Designing a minibinder against L-fuculose phosphate aldolase

The target is L-fuculose phosphate aldolase from Anaerostipes, or possibly one domain of it.

Target sequence: MSEALNKAKSEVVRACKIISGNGYVLGTAGNVSSIVEGENLFVITPSSYPYNIMEEKDLVVADLDGNIVEGDKKPSIEFTMHRGIYRERKDVKAIVHSHSPYATAAASVEGVNMIPAVDIEAAFGLGGDMDIAGFAPPGSPELAEFARAAIGEKGGVLLSNHGAIGVGKNMDEALLASDNIERNCRLYLSIRAAGKVKTMPEEFMDFSSSVFREVSGIKQ

The binder is a helical miniprotein of 64 residues.

Starting binder sequence: MLKRLLDFAKKNEDSVVNDPDFRDDILQAKDYLFRRLIRAGKYTEENEKEVEEIKKEIDEIASR

Computed backbone of the complex, before any changes:
């Protein structure tokens, strides 16, 4: 087993423990994946398996064409969504799909189709405003397409009535994106309850978005 | 990144000087980008003088 594959598996297990400990998943909900650097493979969590007992042997290895190459468990029902993002975004090497409560709440407000970046952390850490993918059943090919279309070049995307996806050039960055999404959604909901969101100037947001893309390795 | 922020602050000096909210955004961005540099392990003995000079130049623009 290659060093890169060992690392990808280790990072997925580590992330599972973190998001479980943060309350970002309920039961077996959510899923995590990581690219195997230098290879056309990614490692993803299995379906319906408890995060607290997750080990590397429980993970599924697939290629970017969708073929399972290792593992005896059924892959996450969101396998197609993860694969689609990796194919669209070559800069993304890790994906965290969570059901964190503030992100889910913000994705469930009638008439709200986008969550603005309300401060510096979101502006630089997510690359700007966070789009909300339209509702589709969990595990459906429609959900995968909606998420792929809505994520753009951002650090994540919200899923209507469902949760959020945080992405990054490595697992630490994907986990940071997930935290940033949850924090920004919590702030947004609090601000909305108190009044109107005060936005940062357009030229500053353009600058911070440009910095995010550069740090993420997105070619401009 | 800090160099890009300095260049951006120079380009937008009128706003930095005359708009307290814009000035605060620049200063918070400086702190954010420095923290990111440290977290990435890219604040080293070899570049600390350059990094500190850039931070100082940003502060000087903000204090005008």
């Amino acid at each position: 087993m290659s060093e890169a594959l060992n690392k990808a598996k280790s990072e997925v297990v580590r992330a599972c423990k973190i998001i479980s400990g943060n309350g970002y998943v309920l039961g077996t909900a959510g899923n995590v994946s990581s690219i195997v650097e230098g290879e056309n493979l990614f490692v993803i969590t299995p379906s319906s398996y408890p995060y607290n007992i997750m080990e590397e042997k429980d993970l599924v290895v697939a290629d970017l064409d969708g073929n399972i190459v290792e593992g005896d468990k059924k892959p996450s029902i969101e396998f197609t969504m993860h694969r689609g993002i990796y194919r669209e975004r070559k800069d993304v090497k890790a994906i965290v799909h969570s059901h964190s409560p503030y992100a889910t709440a913000a994705a469930s407000v009638e008439g709200v189709n986008m969550i603005p970046a309300v401060d510096i952390e979101a502006a630089f850490g997510l690359g700007g405003d966070m789009d909300i993918a339209g509702f589709a059943p969990p595990g459906s090919p429609e959900l995968a397409e909606f998420a792929r279309a809505a994520i753009g070049e951002k650090g994540g995307v919200l899923l209507s009535n469902h949760g959020a996806i945080g992405v990054g050039k490595n697992m630490d960055e994907a986990l940071l994106a997930s935290d940033n999404i949850e924090r920004n959604c919590r702030l947004y909901l609090s601000i909305r309850a108190a009044g109107k969101v005060k936005t940062m100037p357009e030229e500053f947001m353009d600058f911070s978005s440009s910095v995010f893309r550069e740090v993420s390795g997105i070619k401009q | 990144m800090l160099k890009r922020l300095l260049d951006f602050a120079k380009k937008n000096e009128d706003s930095v000087v005359n708009d307290p909210d814009f000035r605060d955004d620049i200063l918070q961005a400086k702190d954010y980008l420095f923290r990111r540099l440290i977290r990435a392990g890219k604040y080293t003995e070899e570049n600390e003088k350059e990094v500190e000079e850039i931070k100082k130049e940003i502060d000087e623009i903000a204090s005008r």

The site is mostly helical. It includes the target's nonpolar Ile120, Phe124, Pro201, Phe204, Phe207, Val211 and Val215, along with charged Glu121, Lys169, Glu173, Lys198, Glu203 and Glu214. The binder meets it mainly with helices 1 and 2.

All structures here are computed, and every verdict on binding is a prediction from a modeled interface, not a measurement. Each design is made from and compared with the reference, the best design up to that point. Changes always refer to binder residues.

Design 1. What consequence do Ser15Lys in helix 1 and Leu33Met in helix 2 have for binding? Result: Predicted binding becomes stronger, and this design becomes the reference. Ser15 has no stable contact, whereas lysine forms a salt bridge with the target's Glu203. The flexible methionine keeps leucine's contact with the target's Phe124 and also reaches Phe207. Either gain could help, and their shares cannot be separated.

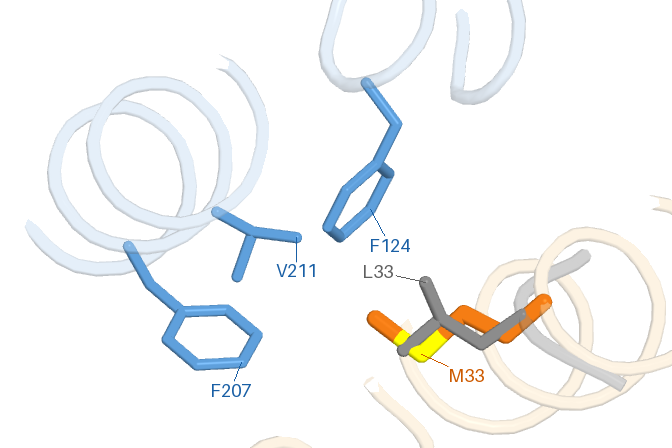
Leu33Met beside the target's Phe124, Phe207 and Val211, with the old side chain gray, the new one orange and target residues blue. Each close-up shows one of several predicted models, with close polar atoms joined by dashes; some don't hold up in repeat predictions, and the text doesn't count them.

Design 2. Ala40Phe in helix 2: keep or toss, binding-wise? Result: Either, as predicted binding is about the same; the reference retains alanine. The ring rests against the target's Asp172, Glu173 and Leu176, where alanine makes no lasting contact. This partly acidic surface may offer a hydrophobic ring little reward.

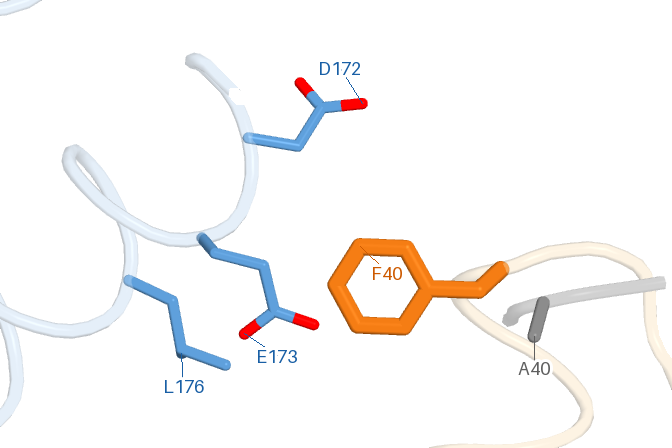
Ala40Phe with the target's Asp172, Glu173 and Leu176.

Design 3. Would dropping the design with Phe22Trp and Tyr32His, both in helix 2, mean missing a better binder? Result: No, drop it; predicted binding declines. In the reference, Phe22 lies against the target's Pro201 and Glu203, while Tyr32 covers Ile120, Glu121 and Phe124 and hydrogen bonds to the backbone of Gly125. The changed binder cannot be placed reliably, so its contacts are unknown. Tryptophan may be too bulky, or histidine too small and polar.

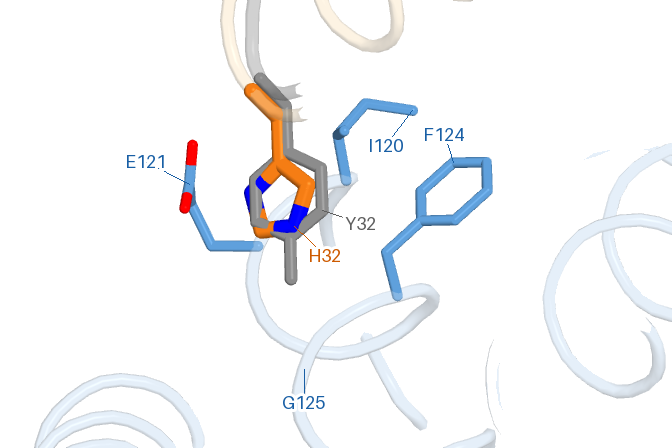
Tyr32His with the target's Ile120, Glu121, Phe124 and Gly125.

Design 4. Is binding lower or higher after Asn12Tyr in helix 1 and Arg36Tyr in helix 2? Result: Much higher in the prediction, and both changes enter the reference. Tyr12 leans on the target's Glu203, which asparagine only grazes. Tyr36 gives up arginine's salt bridge to the target's Glu173, but hydrogen bonds to Lys169 and touches Val215. The binder's Arg39 takes over that bridge and also meets Leu176. A neutral ring plausibly suits the neighborhood of positive Lys169 better than arginine does, though Tyr12 may share the credit.

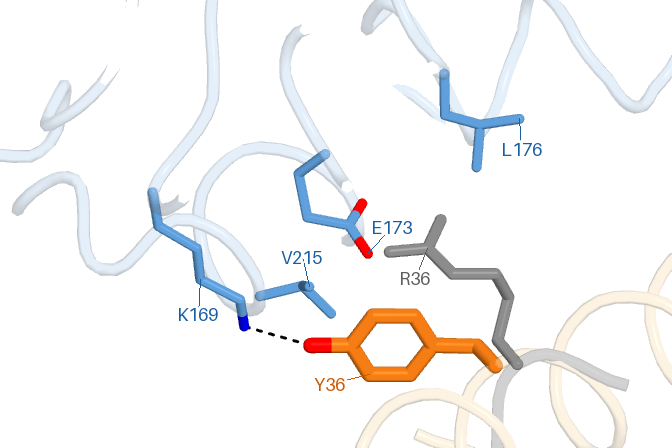
Arg36Tyr with the target's Lys169, Glu173, Leu176 and Val215.

Design 5. True or false: Asp25Leu in helix 2 would outperform the reference. Result: True, by a large predicted margin, and it becomes the new reference. Aspartate sets a charge against the target's Phe204. Leucine keeps that contact and extends to Met200 and Pro201. The likely benefit is that a nonpolar side chain now fills a nonpolar patch, with no charged group to strip of water.

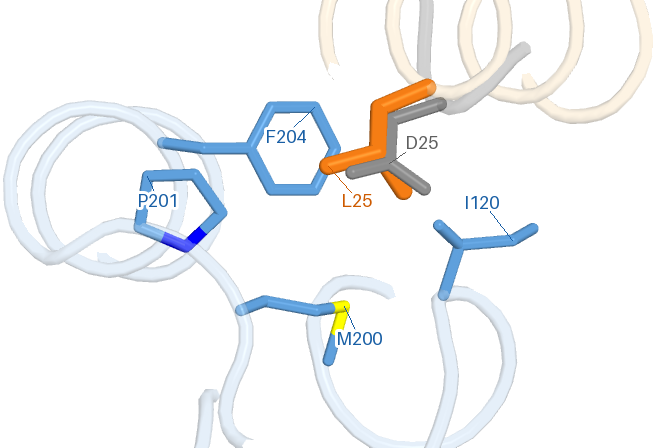
Asp25Leu with the target's Ile120, Met200, Pro201 and Phe204.

Design 6. How do Arg4Val in helix 1 and Leu25Phe in helix 2 affect binding? Result: Predicted binding becomes much weaker, so neither is kept. Valine still touches the target's Phe207 but loses arginine's hydrogen bond to Ser210 and salt bridge to Glu214. Phe25 retains leucine's partners and adds Ile120. The short valine, crowding by the ring, or both could be responsible.

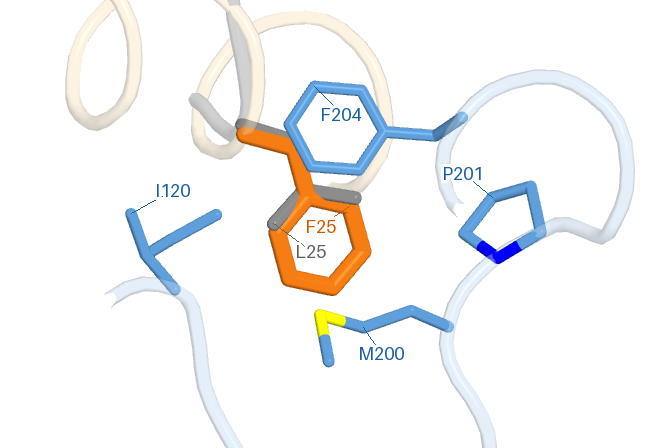
Leu25Phe with the target's Ile120, Met200, Pro201 and Phe204.

Design 7. Ala29Trp in helix 2: keep or toss? Result: Toss; predicted binding worsens sharply. Alanine nestles against the target's Phe124 and Phe204. With tryptophan, no trustworthy bound arrangement emerges. There is probably no room for so large a side chain where the helix comes this close to the target.

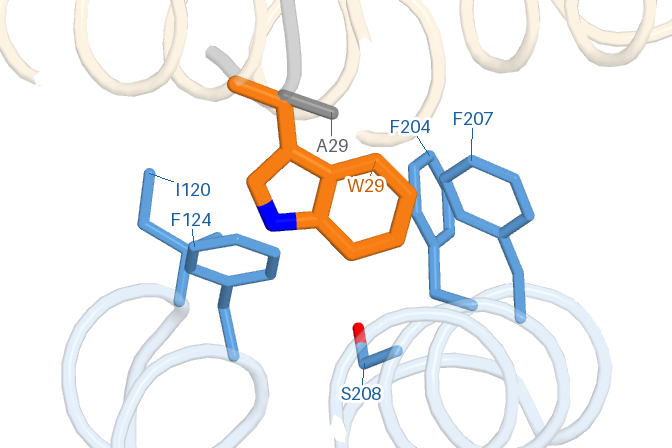
Ala29Trp with the target's Ile120, Phe124, Phe204, Phe207 and Ser208.

Design 8. I'm tempted to leave out Leu5Ser in helix 1. Would I miss a better binder? Result: No, it is expected to bind less well, and leucine stays. Leucine sits against the target's Phe207, which serine hardly reaches, and the binder's Arg4 loses touch with that ring too. A small polar side chain seems to leave this aromatic surface poorly covered.

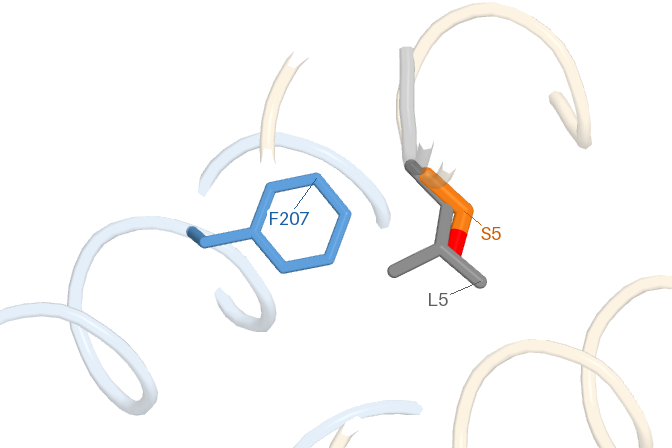
Leu5Ser with the target's Phe207.

Design 9. Does binding fall or rise with Leu5Phe and Phe8Met, both in helix 1? Result: It falls in the prediction, and the reference stands. Phe5 spreads beyond the target's Phe207 to Phe124 and Val211, but the binder's Met33 loses its contacts with those same residues. Met8 keeps the target's Phe204 and Phe207 while losing Glu203, and the binder's Met1 gains a backbone hydrogen bond to Glu214. Phe5 may merely displace a useful neighbor, and losing the ring at position 8 may also cost something.

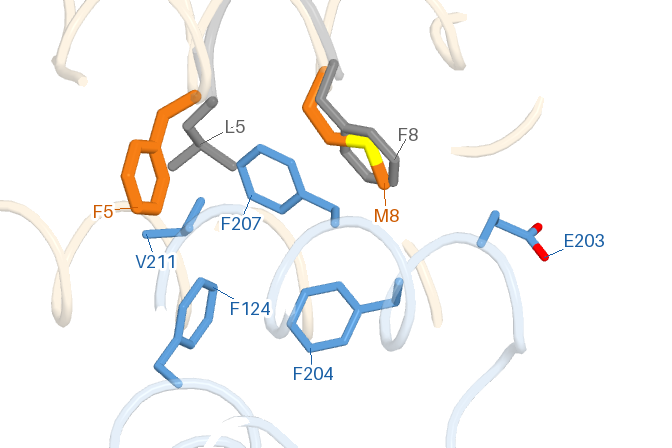
Leu5Phe and Phe8Met with the target's Phe124, Glu203, Phe204, Phe207 and Val211.

Design 10. True or false: Leu5Asn in helix 1 with Ala29Val in helix 2 would beat the reference. Result: False, it is predicted to fall far short and is set aside. Polar asparagine, like serine, scarcely meets the target's Phe207. Valine keeps alanine's contacts with Phe124 and Phe204. Elsewhere, the binder's Leu25 loses the target's Met200, while Arg4 gains Val211. Valine's bulk may shift the helix, compounding the lost packing at position 5.

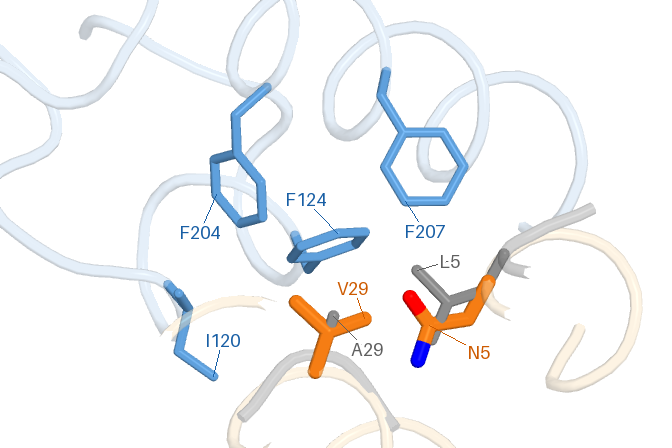
Leu5Asn and Ala29Val with the target's Ile120, Phe124, Phe204 and Phe207.

Design 11. What do Phe8Val in helix 1 and Arg35Gln in helix 2 do to binding? Result: Computed binding becomes much weaker, and neither carries forward. Valine reaches only the target's Phe207, giving up Glu203 and Phe204. Neutral glutamine loses arginine's salt bridge to Glu121 and finds no replacement. The binder's Met1 and Arg39 also part from Val215 and Leu176, respectively. Packing and charge pairing disappear together, so neither change takes sole blame.

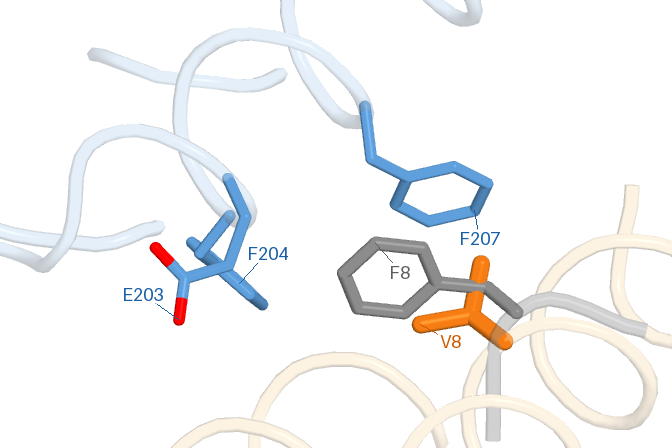
Phe8Val with the target's Glu203, Phe204 and Phe207.

Design 12. Phe8Asn in helix 1 with Gln28Glu in helix 2: keep or toss? Result: Toss; predicted binding is far worse. Of phenylalanine's partners on the target, asparagine retains only Phe207. Glu28 only brushes Ile120, on which glutamine rests, and the binder's Arg39 again loses Leu176. A new negative charge beside nonpolar Ile120 may add to the cost of removing the ring.

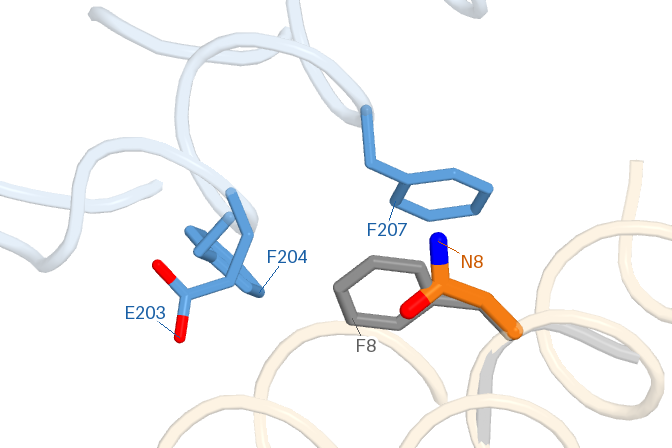
Phe8Asn with the target's Glu203, Phe204 and Phe207.

Design 13. Would skipping Arg4Met in helix 1 mean missing a better binder? Result: No, it is predicted to bind about the same, and arginine stays. Methionine forfeits the hydrogen bond to the target's Ser210 and the salt bridge to Glu214, but lies along Phe207, Val211 and Glu214. Packing by a long side chain apparently makes up for those polar links, so their loss need not be what hurts design 6.

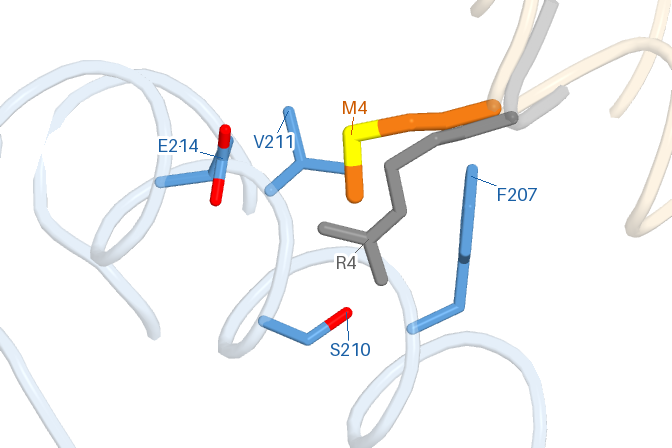
Arg4Met with the target's Phe207, Ser210, Val211 and Glu214.

Design 14. Is binding lower or higher after Phe8Gln in helix 1? Result: Lower in the prediction, so phenylalanine remains. Glutamine touches the target's Phe207 but not Glu203 or Phe204. Made alone, this change shows that position 8 matters in its own right, probably because a broad ring spans the neighboring aromatic side chains better than a narrow amide can.

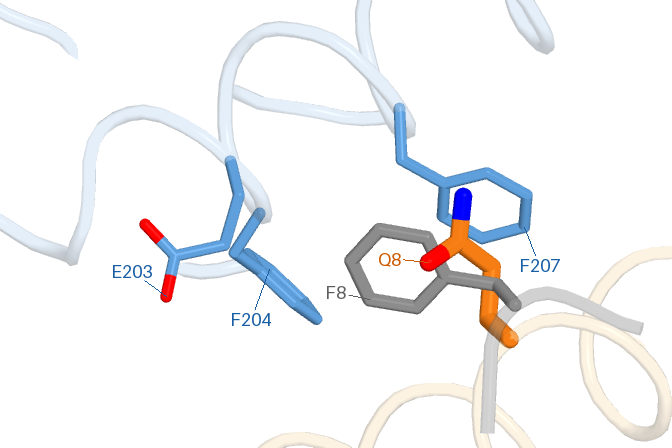
Phe8Gln with the target's Glu203, Phe204 and Phe207.

Design 15. True or false: Tyr36Arg in helix 2 with Lys56Glu in helix 3 would outperform the reference. Result: False, it is predicted to underperform and is not kept. Arg36 regains the target's Glu173 but loses tyrosine's contacts with Lys169 and Val215. The binder's Arg39 loses Glu173 and Leu176, while Arg4 picks up Val211. Position 56 has no persistent target contact in either form, so undoing design 4's arrangement is the likelier cause, although the charge reversal could act indirectly.

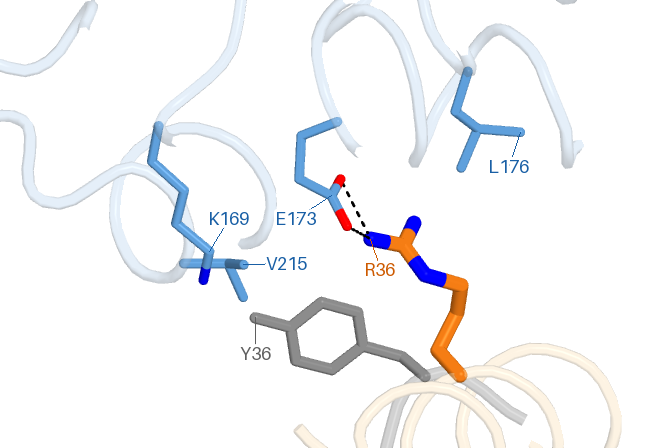
Tyr36Arg with the target's Lys169, Glu173, Leu176 and Val215.

Design 16. What consequence does Asp21Glu in helix 2 have for binding? Result: Essentially none is predicted, and the reference keeps aspartate. Both acids form a salt bridge with the target's Lys198. That long, flexible lysine can presumably accommodate either length.

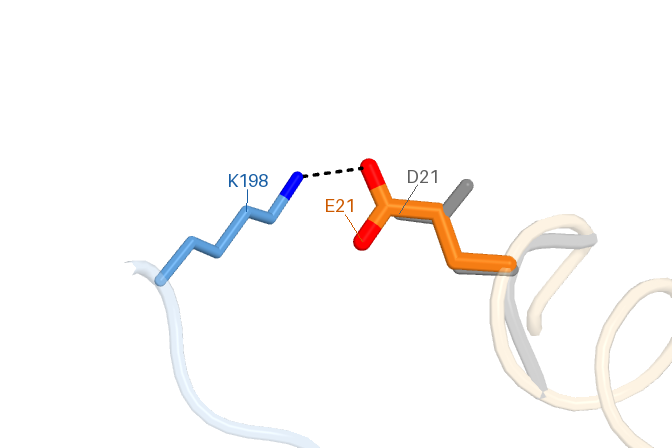
Asp21Glu with the target's Lys198.

Design 17. Leu25Val in helix 2: keep or toss? Result: Toss; predicted binding worsens. Valine holds on to the target's Phe204 but loses Met200 and Pro201. Since both side chains are nonpolar, leucine's advantage appears to lie in its reach.

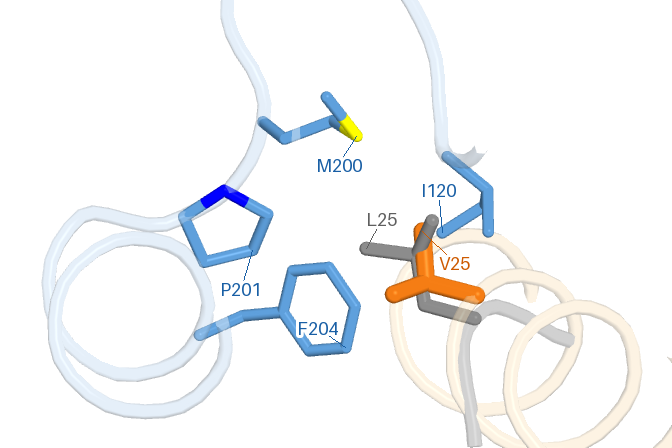
Leu25Val with the target's Ile120, Met200, Pro201 and Phe204.

The best design overall is design 5, which carries Asn12Tyr, Ser15Lys, Asp25Leu, Leu33Met and Arg36Tyr. Its interface is modeled with confidence, and it is predicted to bind far better than the starting binder.

Final binder sequence: MLKRLLDFAKKYEDKVVNDPDFRDLILQAKDYMFRYLIRAGKYTEENEKEVEEIKKEIDEIASR

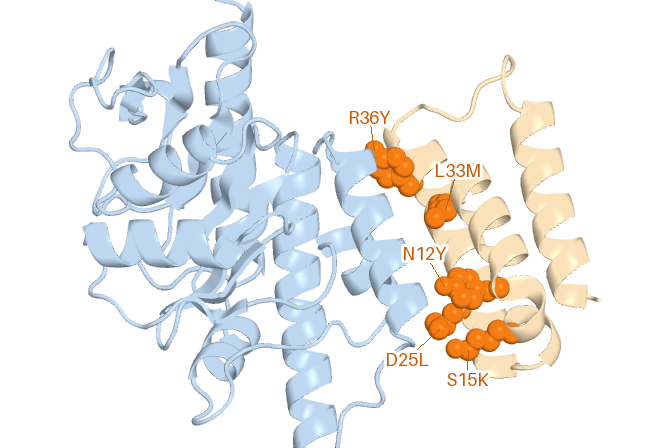
The whole final complex, with the target pale blue, the binder pale orange and the side chains that differ from the start as orange spheres.

The predictions favor a closely fitted nonpolar face over the target's Phe124, Phe204 and Phe207. On the binder, that means leucine at 5, an aromatic ring at 8, a small alanine at 29 and leucine at 25, long enough to reach the target's Met200 and Pro201. Phe22, Tyr32 and Met33 complete this face, though none is tested alone.

Around it, the favored binder pairs Lys15 with the target's Glu203, Asp21 with Lys198, Arg35 with Glu121 and Arg39 with Glu173. Its Tyr12 rests on the target's Glu203, and its neutral Tyr36 hydrogen bonds to Lys169. Position 21 accepts either acid, position 4 accepts arginine or methionine, and a ring at 40 brings no clear gain.

The predictions argue against polar side chains at 5 and 8, aspartate or the shorter valine at 25, bulk at 29 and, less certainly, arginine at 36. They reward side chains that fit the available space, and extra contacts alone do not assure better predicted binding.